Fitting a minibinder to a HicB-like antitoxin

A glutamine sits on a strand at the heart of this site, with small hydrophobic side chains nearby and acidic ones scattered around them. It belongs to our target, a bacterial protein containing a HicB-like antitoxin domain, and facing it is a helical minibinder of 73 residues. Every structure and binding outcome here is a computational estimate, and none has been measured.

Here is the target: MFRFTYPAKLSPERKDGGYVVTFRDLPEAITQGDSIKEALSEAEGALQAAIEGRIEDNMDVPAPSEPRRGERPVATPVTTALKAAVYLTLREEGISKSELARRMNVNEKEARRMLNPKHPTKVPTLERALAALGRRAEVEVR

And here is the starting binder: MSKFKNLEDLSDEEKFKLARAARRVLKREGKDSQKEMVAFFRYLATGSEKEKERAPEKFEKFMELLDKVEEEE

Predicted starting complex, target first:
């Protein structure tokens, strides 16, 4: 089971106001906002960028840690989370992009494009990729 | 000691100042991408040259901002 909601720490800046956002699981995901609302919005962007950058560079995307007291949950945007799930499934099971393409009955270029973070892959395509890998995404709205 | 070498050397206050300064520069230039900030911080965490290649001109600007944050301590 993959989850893509990560605990974020919002640390207040007393002198100037505002908050710095950090993620224990993704140290490069750092940002700030002038209010809690802005900081959480920026946190989503930083989280997305960190996960996408790791996919692009063929790096691991660690599972979310258990939240500590005071940390805020930040969900990865849905399409990035689905791409990350496909990416991690291929990585864990040693399945090539060619094999994924074969299972989906698409050409290999389509499989590569789907895993490119810069390509705006549609949700139904990512769901079919997950199904071809024996996975099913479930959605929770909070 | 002298200059920050990696992300672990930055306090939360320094991270705040650097992130705020970087966001201002990116917005002024019409850029709204978290990718460049994350690439910079990943470089500080790992030293990867790939991160510098993603935004070479902005990377130099980020290094200048980092130096200013160190001096204000």
């Amino acid at each position: 089971m993959f989850r893509f909601t990560y605990p974020a720490k919002l640390s207040p800046e007393r002198k100037d106001g505002g908050y710095v956002v950090t993620f224990r699981d993704l140290p490069e995901a750092i940002t700030q906002g002038d209010s809690i609302k802005e900081a959480l919005s920026e946190a989503e962007g930083a989280l997305q960028a960190a996960i996408e950058g790791r996919i692009e560079d063929n790096m691991d995307v660690p599972a979310p840690s258990e939240p500590r007291r005071g940390e805020r949950p930040v969900a990865t945007p849905v399409t990035t989370a689905l791409k990350a799930a496909v990416y991690l499934t291929l990585r864990e099971e040693g399945i090539s992009k060619s094999e994924l393409a074969r299972r989906m009955n698409v050409n290999e270029k389509e499989a590569r494009r789907m895993l490119n973070p810069k390509h705006p892959t549609k949700v139904p395509t990512l769901e079919r990729a997950l199904a071809a890998l024996g996975r099913r995404a479930e959605v929770e709205v909070r | 000691m002298s200059k920050f070498k990696n992300l672990e050397d930055l306090s939360d206050e320094e991270k705040f100042k650097l992130a705020r300064a970087a966001r201002r520069v990116l917005k002024r230039e019409g850029k709204d991408s978290q990718k460049e900030m994350v690439a910079f911080f990943r470089y500080l965490a790992t030293g990867s040259e790939k991160e510098k290649e993603r935004a070479p001109e902005k990377f130099e600007k980020f290094m200048e901002l980092l130096d200013k944050v160190e001096e204000e301590e």

That glutamine is the target's Q32. The binder's first helix lies across it and the neighboring I30, while the second covers the target's E28, A46 and A49. Each step makes substitutions in the incumbent, the best binder so far, and is judged against it.

We begin with R20K/R23F. Should this pair be adopted, the target is predicted to be held more weakly. On the binder's first helix, R20 forms a salt bridge with the target's D16, and R23 pairs with the target's E38 and E42 while hydrogen bonding to the Q32 backbone. Both replacements merely rest against Q32. The lost polar contacts are a plausible cost, though we cannot divide it between the two.

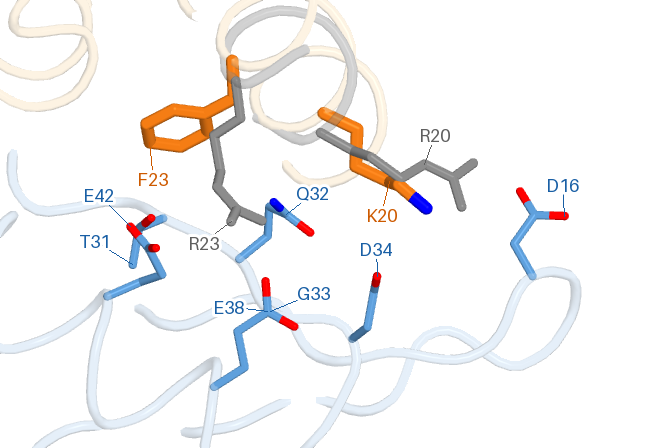
R20K/R23F near the target's D16, Q32, E38 and E42, with old side chains in gray, new ones in orange and target residues in blue. These views use one predicted model apiece and draw its polar contacts as dashes; the description keeps to bonds found in a majority of the models.

Next the binder receives Q34R/R42Y, and the predicted outcome is a decline in binding. In the loop after the first helix, R34 trades glutamine's hydrogen bonds to the target's E42 for a salt bridge and leaves A46. On the second helix, Y42 still reaches the target's D57, but without arginine's charge or its hydrogen bond to the G53 backbone. The new salt bridge apparently does not cover these losses.

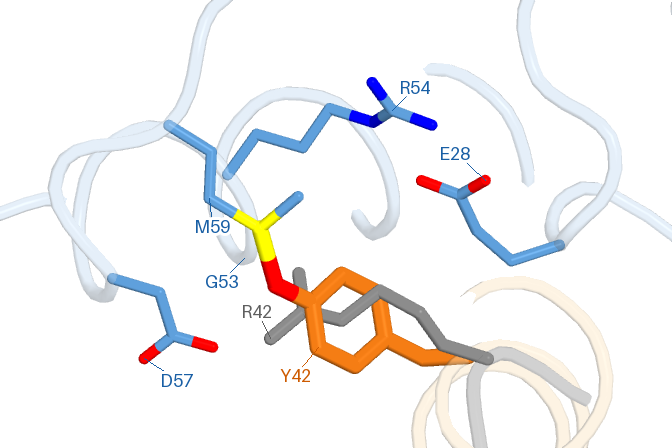
R42Y with the target's E28, G53, D57 and M59.

When F16L/Q34E/K35Y/V38T is modeled, the complex is destabilized. The binder's L16 covers less of the target than phenylalanine does, giving up G18 and Y19. Its Y35 finds the target's E52 and E56, while T38 slips off A46. I suspect the binder's E34, which puts a negative charge beside the target's E42, but nothing here isolates it.

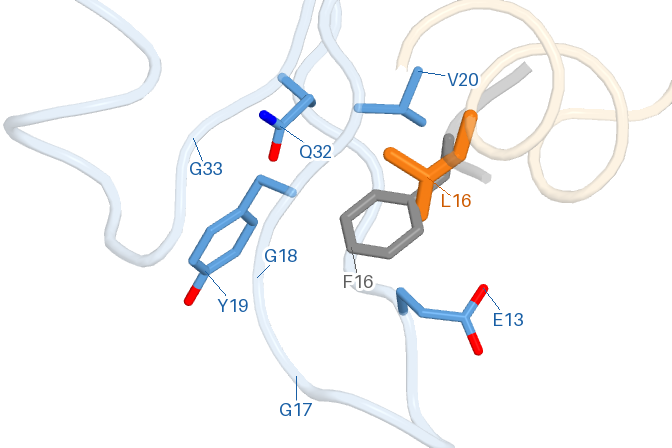
F16L with the target's E13, G18, Y19, V20 and Q32.

With M37L/F41S, the binder is expected to bind the target less readily. Both positions lie on the second helix. Its M37 rests on the target's T31 and its F41 on E28 and I30, whereas leucine hardly reaches the strand and serine keeps only E28. The whole binder shifts, suggesting that this hydrophobic bulk helps to seat it.

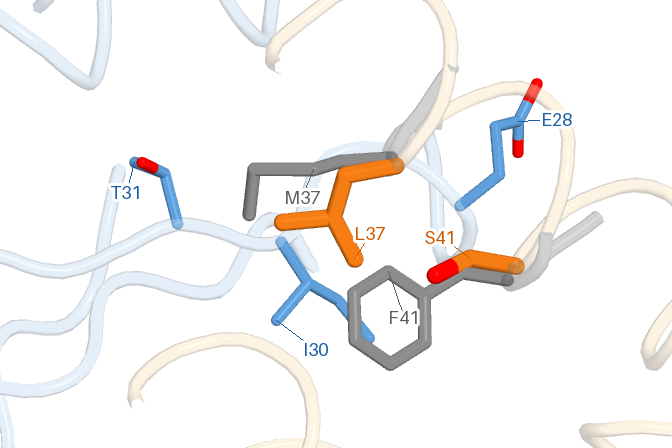
M37L/F41S with the target's E28, I30 and T31.

For the E13L/K15H/R23L/V38E variant, predicted affinity declines sharply. No reliable placement of the binder emerges, so we can reason only from the old contacts. The binder's K15 lies on the target's I30, and its R23 pairs with E38 and E42. Its V38 sits against the target's E28 and three alanines, probably a poor home for another acid.

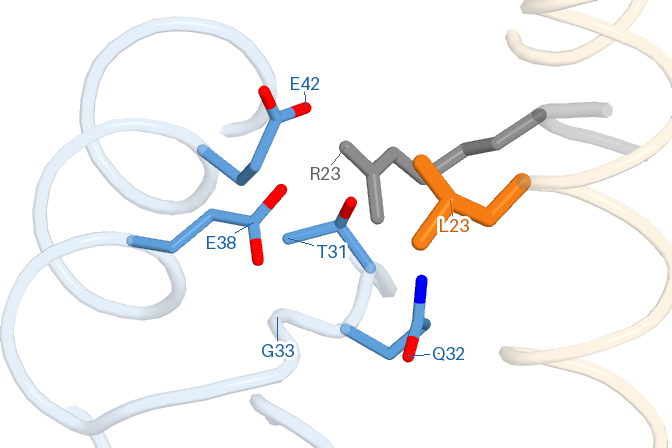
R23L, with the variant laid onto the incumbent's pose, near the target's Q32, E38 and E42.

We try K50R, and modeled binding holds about steady. On the binder's third helix, lysine only grazes the target's D57, and arginine makes a salt bridge with it. An exposed ion pair competes with water, which may be why this earns so little. The incumbent stays.

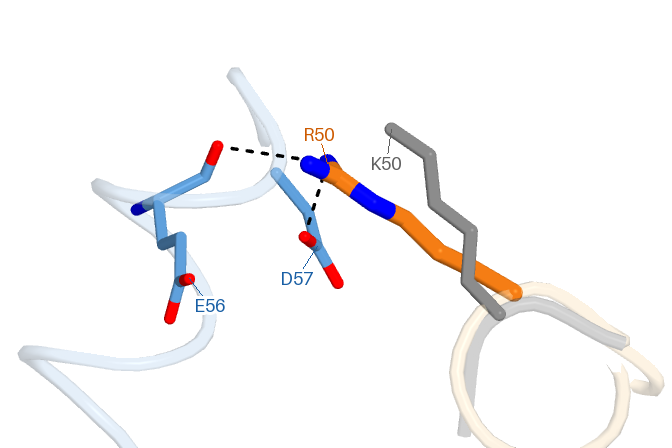
K50R with the target's E56 and D57.

Should V38T/K50R be adopted, the target is expected to be held more tightly. The binder's R50 again pairs with the target's D57, now also lying against it. Threonine at binder position 38 keeps the target's E28, A49 and A50 and releases A46. Since K50R alone changes little, V38T seems to make the difference, at least in this company. Perhaps a hydroxyl suits a patch that is partly polar. Both substitutions enter the incumbent.

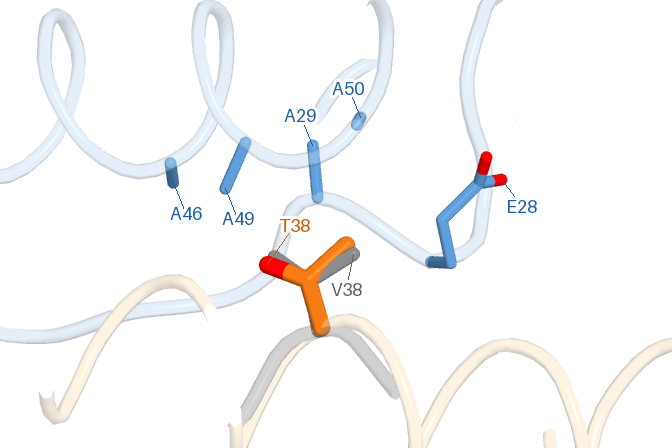
V38T with the target's E28, A46, A49 and A50.

The next change is D12L/K15H/E51Y/R54L, and the predicted outcome is a steep decline. The binder's D12 forms a salt bridge with the target's K9 and a hydrogen bond with S11, and leucine can do neither. Its H15 only brushes the target's I30. On the third helix, Y51 removes a repulsion from the target's E56 and D57, but neither it nor L54 finds a lasting contact. Loosening of the first helix is a likely explanation.

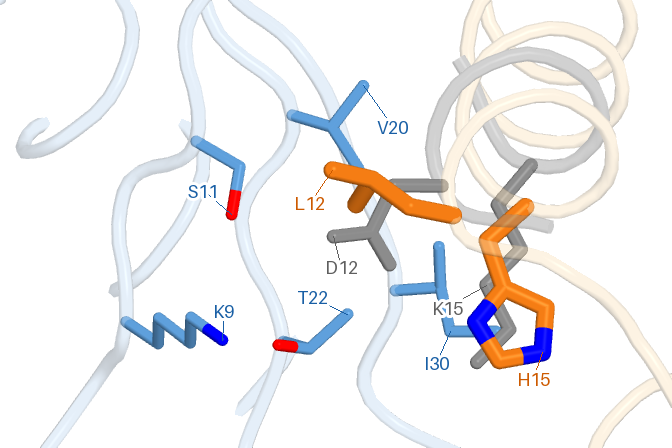
D12L/K15H with the target's K9, S11, V20 and I30.

When Q34N is modeled, the complex is stabilized. The shorter amide stays against the target's G45 and A46 but gives up hydrogen bonds to T31 and E42, and the binder's R50 loses its salt bridge too. These contacts do not explain the gain, although asparagine may simply suit the loop's shape. N34 is carried forward.

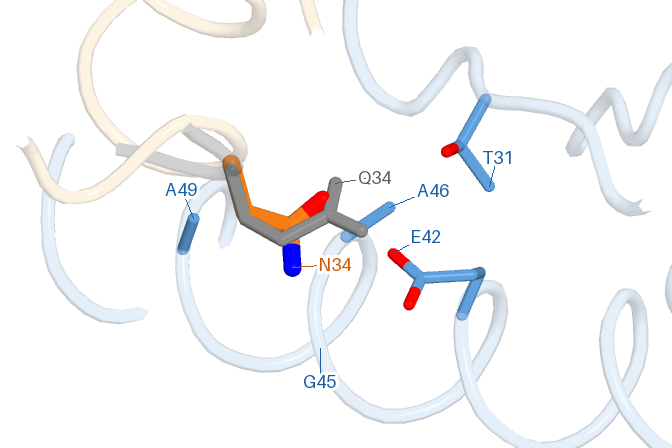
Q34N with the target's T31, E42, G45 and A46.

Carrying K35Y/E64D, the binder is predicted to bind less readily. At the start of the second helix, tyrosine replaces a lysine that sits near the like charge of the target's K118. It lies against K118 and hydrogen bonds to E56, which looks attractive, but the binder's R42 loses its bond to the target's G53 backbone. Binder position 64 has no lasting contact either way.

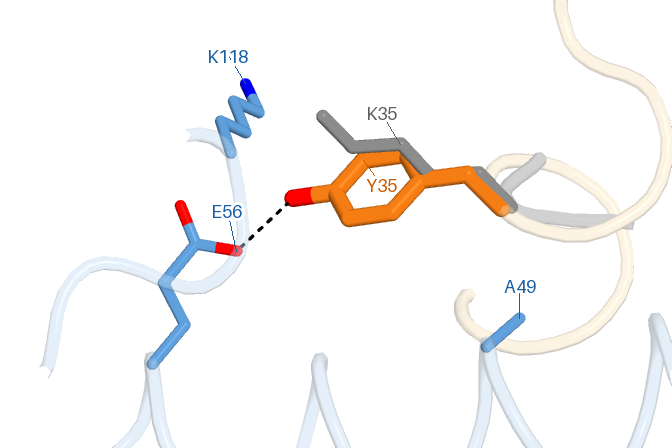
K35Y with the target's A49, E56 and K118.

For D12F/R23L/N34L/K35E, computed affinity falls a long way, and the binder has no trustworthy docked position. Glutamate at binder position 35 could in principle complement the target's K118. The other substitutions, however, put hydrophobic groups where the binder meets the target's S11, its E38 and E42, and its G45 and A46. Stripping so much polar chemistry at once may be the trouble.

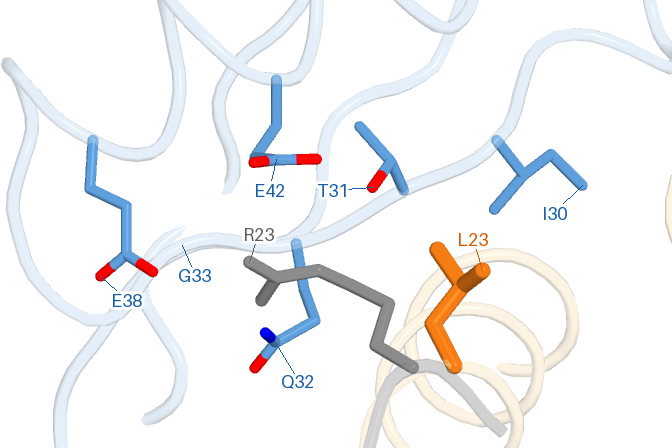
R23L, with the variant superimposed on the incumbent's pose, beside the target's I30, Q32, E38 and E42.

Now we try K35Y alone, and binding drops in the model. Tyrosine again meets the target's E56 and K118, so the earlier decline does not need E64D. The binder's R42 comes off the target's D57, and its E51 approaches that same acid. Those side effects might outweigh the new contacts.

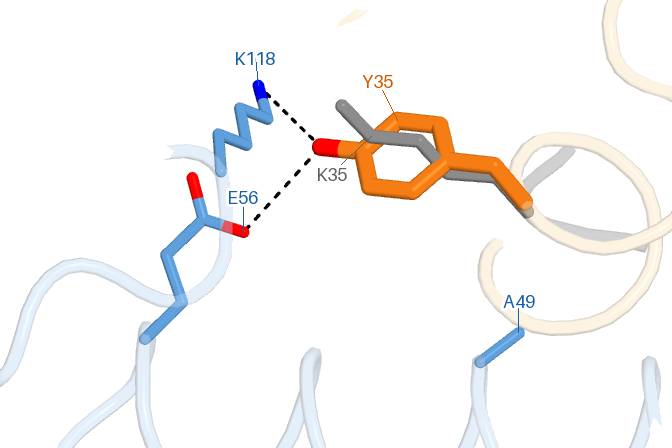
K35Y by itself, with the target's A49, E56 and K118.

Should F16G/K35Y/T38H/A55Y be adopted, the prediction is a tighter hold on the target. Glycine abandons nearly all the packing of the binder's F16, yet R20, a turn along the helix, gains salt bridges with the target's E13 and D34. Removing the ring may give it room. The binder's H38 sits on the target's A46 and A49, Y35 now hydrogen bonds to K118, and N34 bonds to E42. Its Y55 makes no lasting contact. No single substitution can take the credit, and all four join the incumbent, including a tyrosine that is unfavorable alone.

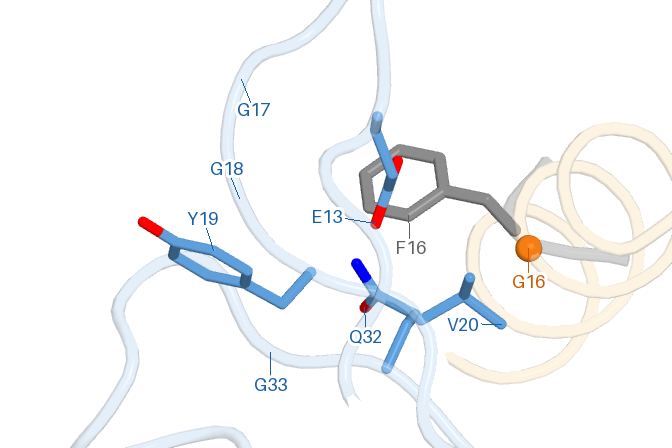
F16G with the target's E13, G18, Y19, V20 and Q32.

We then make the change K15R/A19V/R42H/A45D, and the expected outcome is a large decline. The binder's R15 and V19 add contacts with the target's T22 and I30, respectively, while R20 and R23 lose some, which could reflect crowding. Its H42 hydrogen bonds to the target's D57 but leaves E28. Meanwhile its D45 presses against E28, acid on acid, a likely penalty.

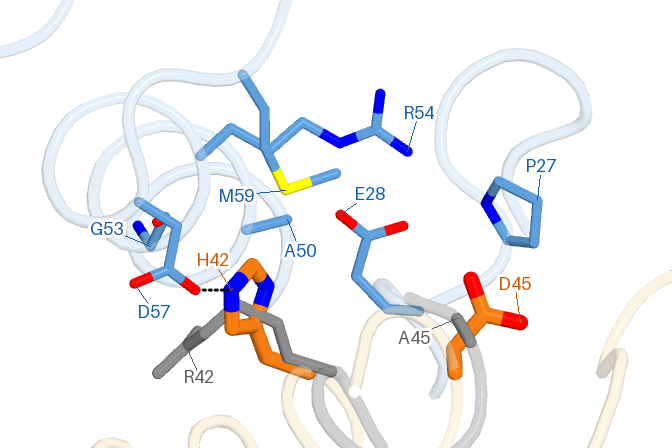
R42H/A45D with the target's E28, G53, R54 and D57.

When L7Y/K15E/R20M/M37Q is modeled, the complex is severely destabilized, leaving no dependable arrangement to inspect. In the incumbent, the binder's L7 and K15 rest on the target's I30 and its M37 on T31. Its R20 engages the target's E13, D16 and D34, an acidic cluster that methionine cannot pair with. Any of these disruptions could contribute.

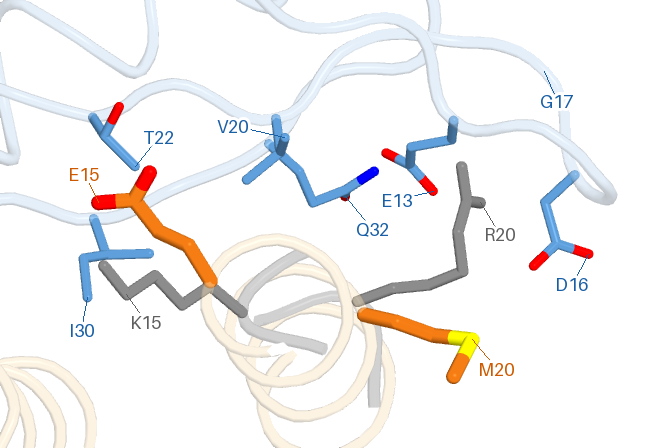
K15E/R20M, with the variant laid onto the incumbent's pose, near the target's E13, D16, I30 and Q32.

With R23S/Y35R, the binder is predicted to bind about as before. Serine gives up the salt bridges to the target's E38 and E42 and the hydrogen bonds to Q32, and R35 lets go of the target's K118. The contacts do not explain this tolerance, but it warns us against calling the binder's R23 essential. We keep the incumbent.

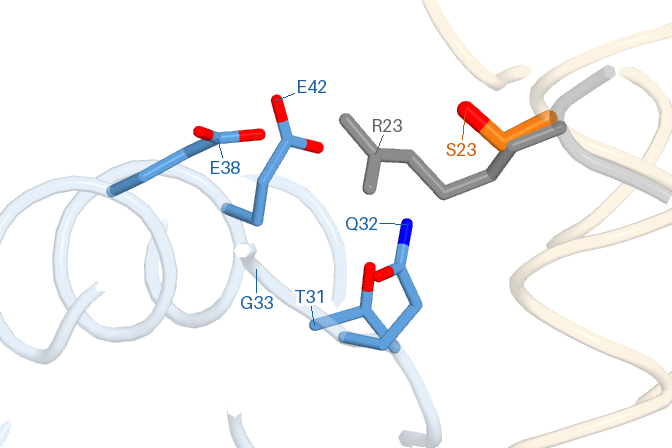
R23S with the target's Q32, E38 and E42.

For the E13Y/R20H/H38V/R50Y variant, predicted affinity declines steeply. The binder's Y13 moves from the target's R14 to its E13, and V38 recovers the packing it has in the starting design. But H20 keeps only the target's Q32, and Y50 rests on D57 without arginine's salt bridges to E56 and D57. Losing charge pairing at both ends of the site is the likeliest cause.

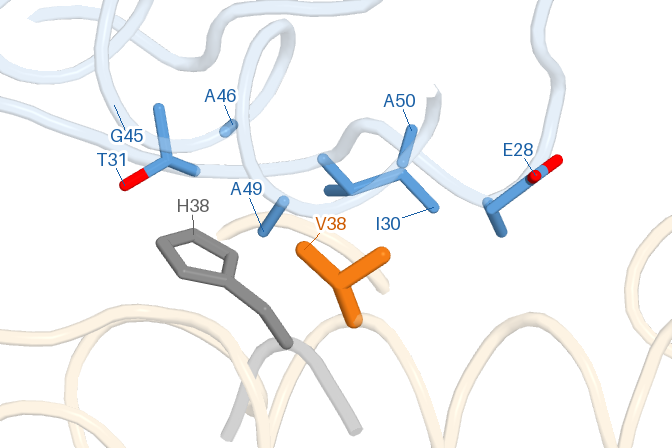
H38V with the target's E28, A46, A49 and A50.

The best design overall therefore carries F16G/Q34N/K35Y/V38H/K50R/A55Y. Its interface is confidently modeled, and it is predicted to bind far better than the start.

Its sequence is: MSKFKNLEDLSDEEKGKLARAARRVLKREGKDSNYEMHAFFRYLATGSEREKERYPEKFEKFMELLDKVEEEE

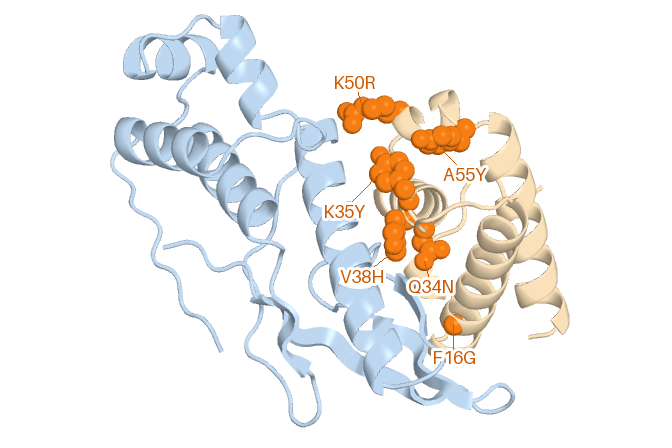
The final complex, with the target in pale blue, the binder in pale orange and side chains that differ from the start as orange spheres.

So what does this target want? The predictions favor arginines facing its acids: binder position 20 toward E13, D16 and D34, position 42 beside E28, and position 50 toward E56 and D57. They favor an aspartate at binder position 12 for the target's K9 and S11. Over the target's strand from I30 to Q32, they favor keeping the binder's L7, K15, M37 and F41, with a small A19. Most of this evidence comes from grouped substitutions, so it is suggestive for any one position.

The clearest single preference is for a short amide, asparagine, at binder position 34. Position 38 accommodates threonine or histidine against the target's alanines, position 16 can do without its ring, and tyrosine at 35 appears in an improvement only with other changes. Position 23 tolerates serine alongside Y35R, although every variant with a hydrophobic residue there fares worse. Finally, the predictions argue against placing acids beside the target's E28 or E42, and against trading the binder's charged contacts for hydrophobic bulk.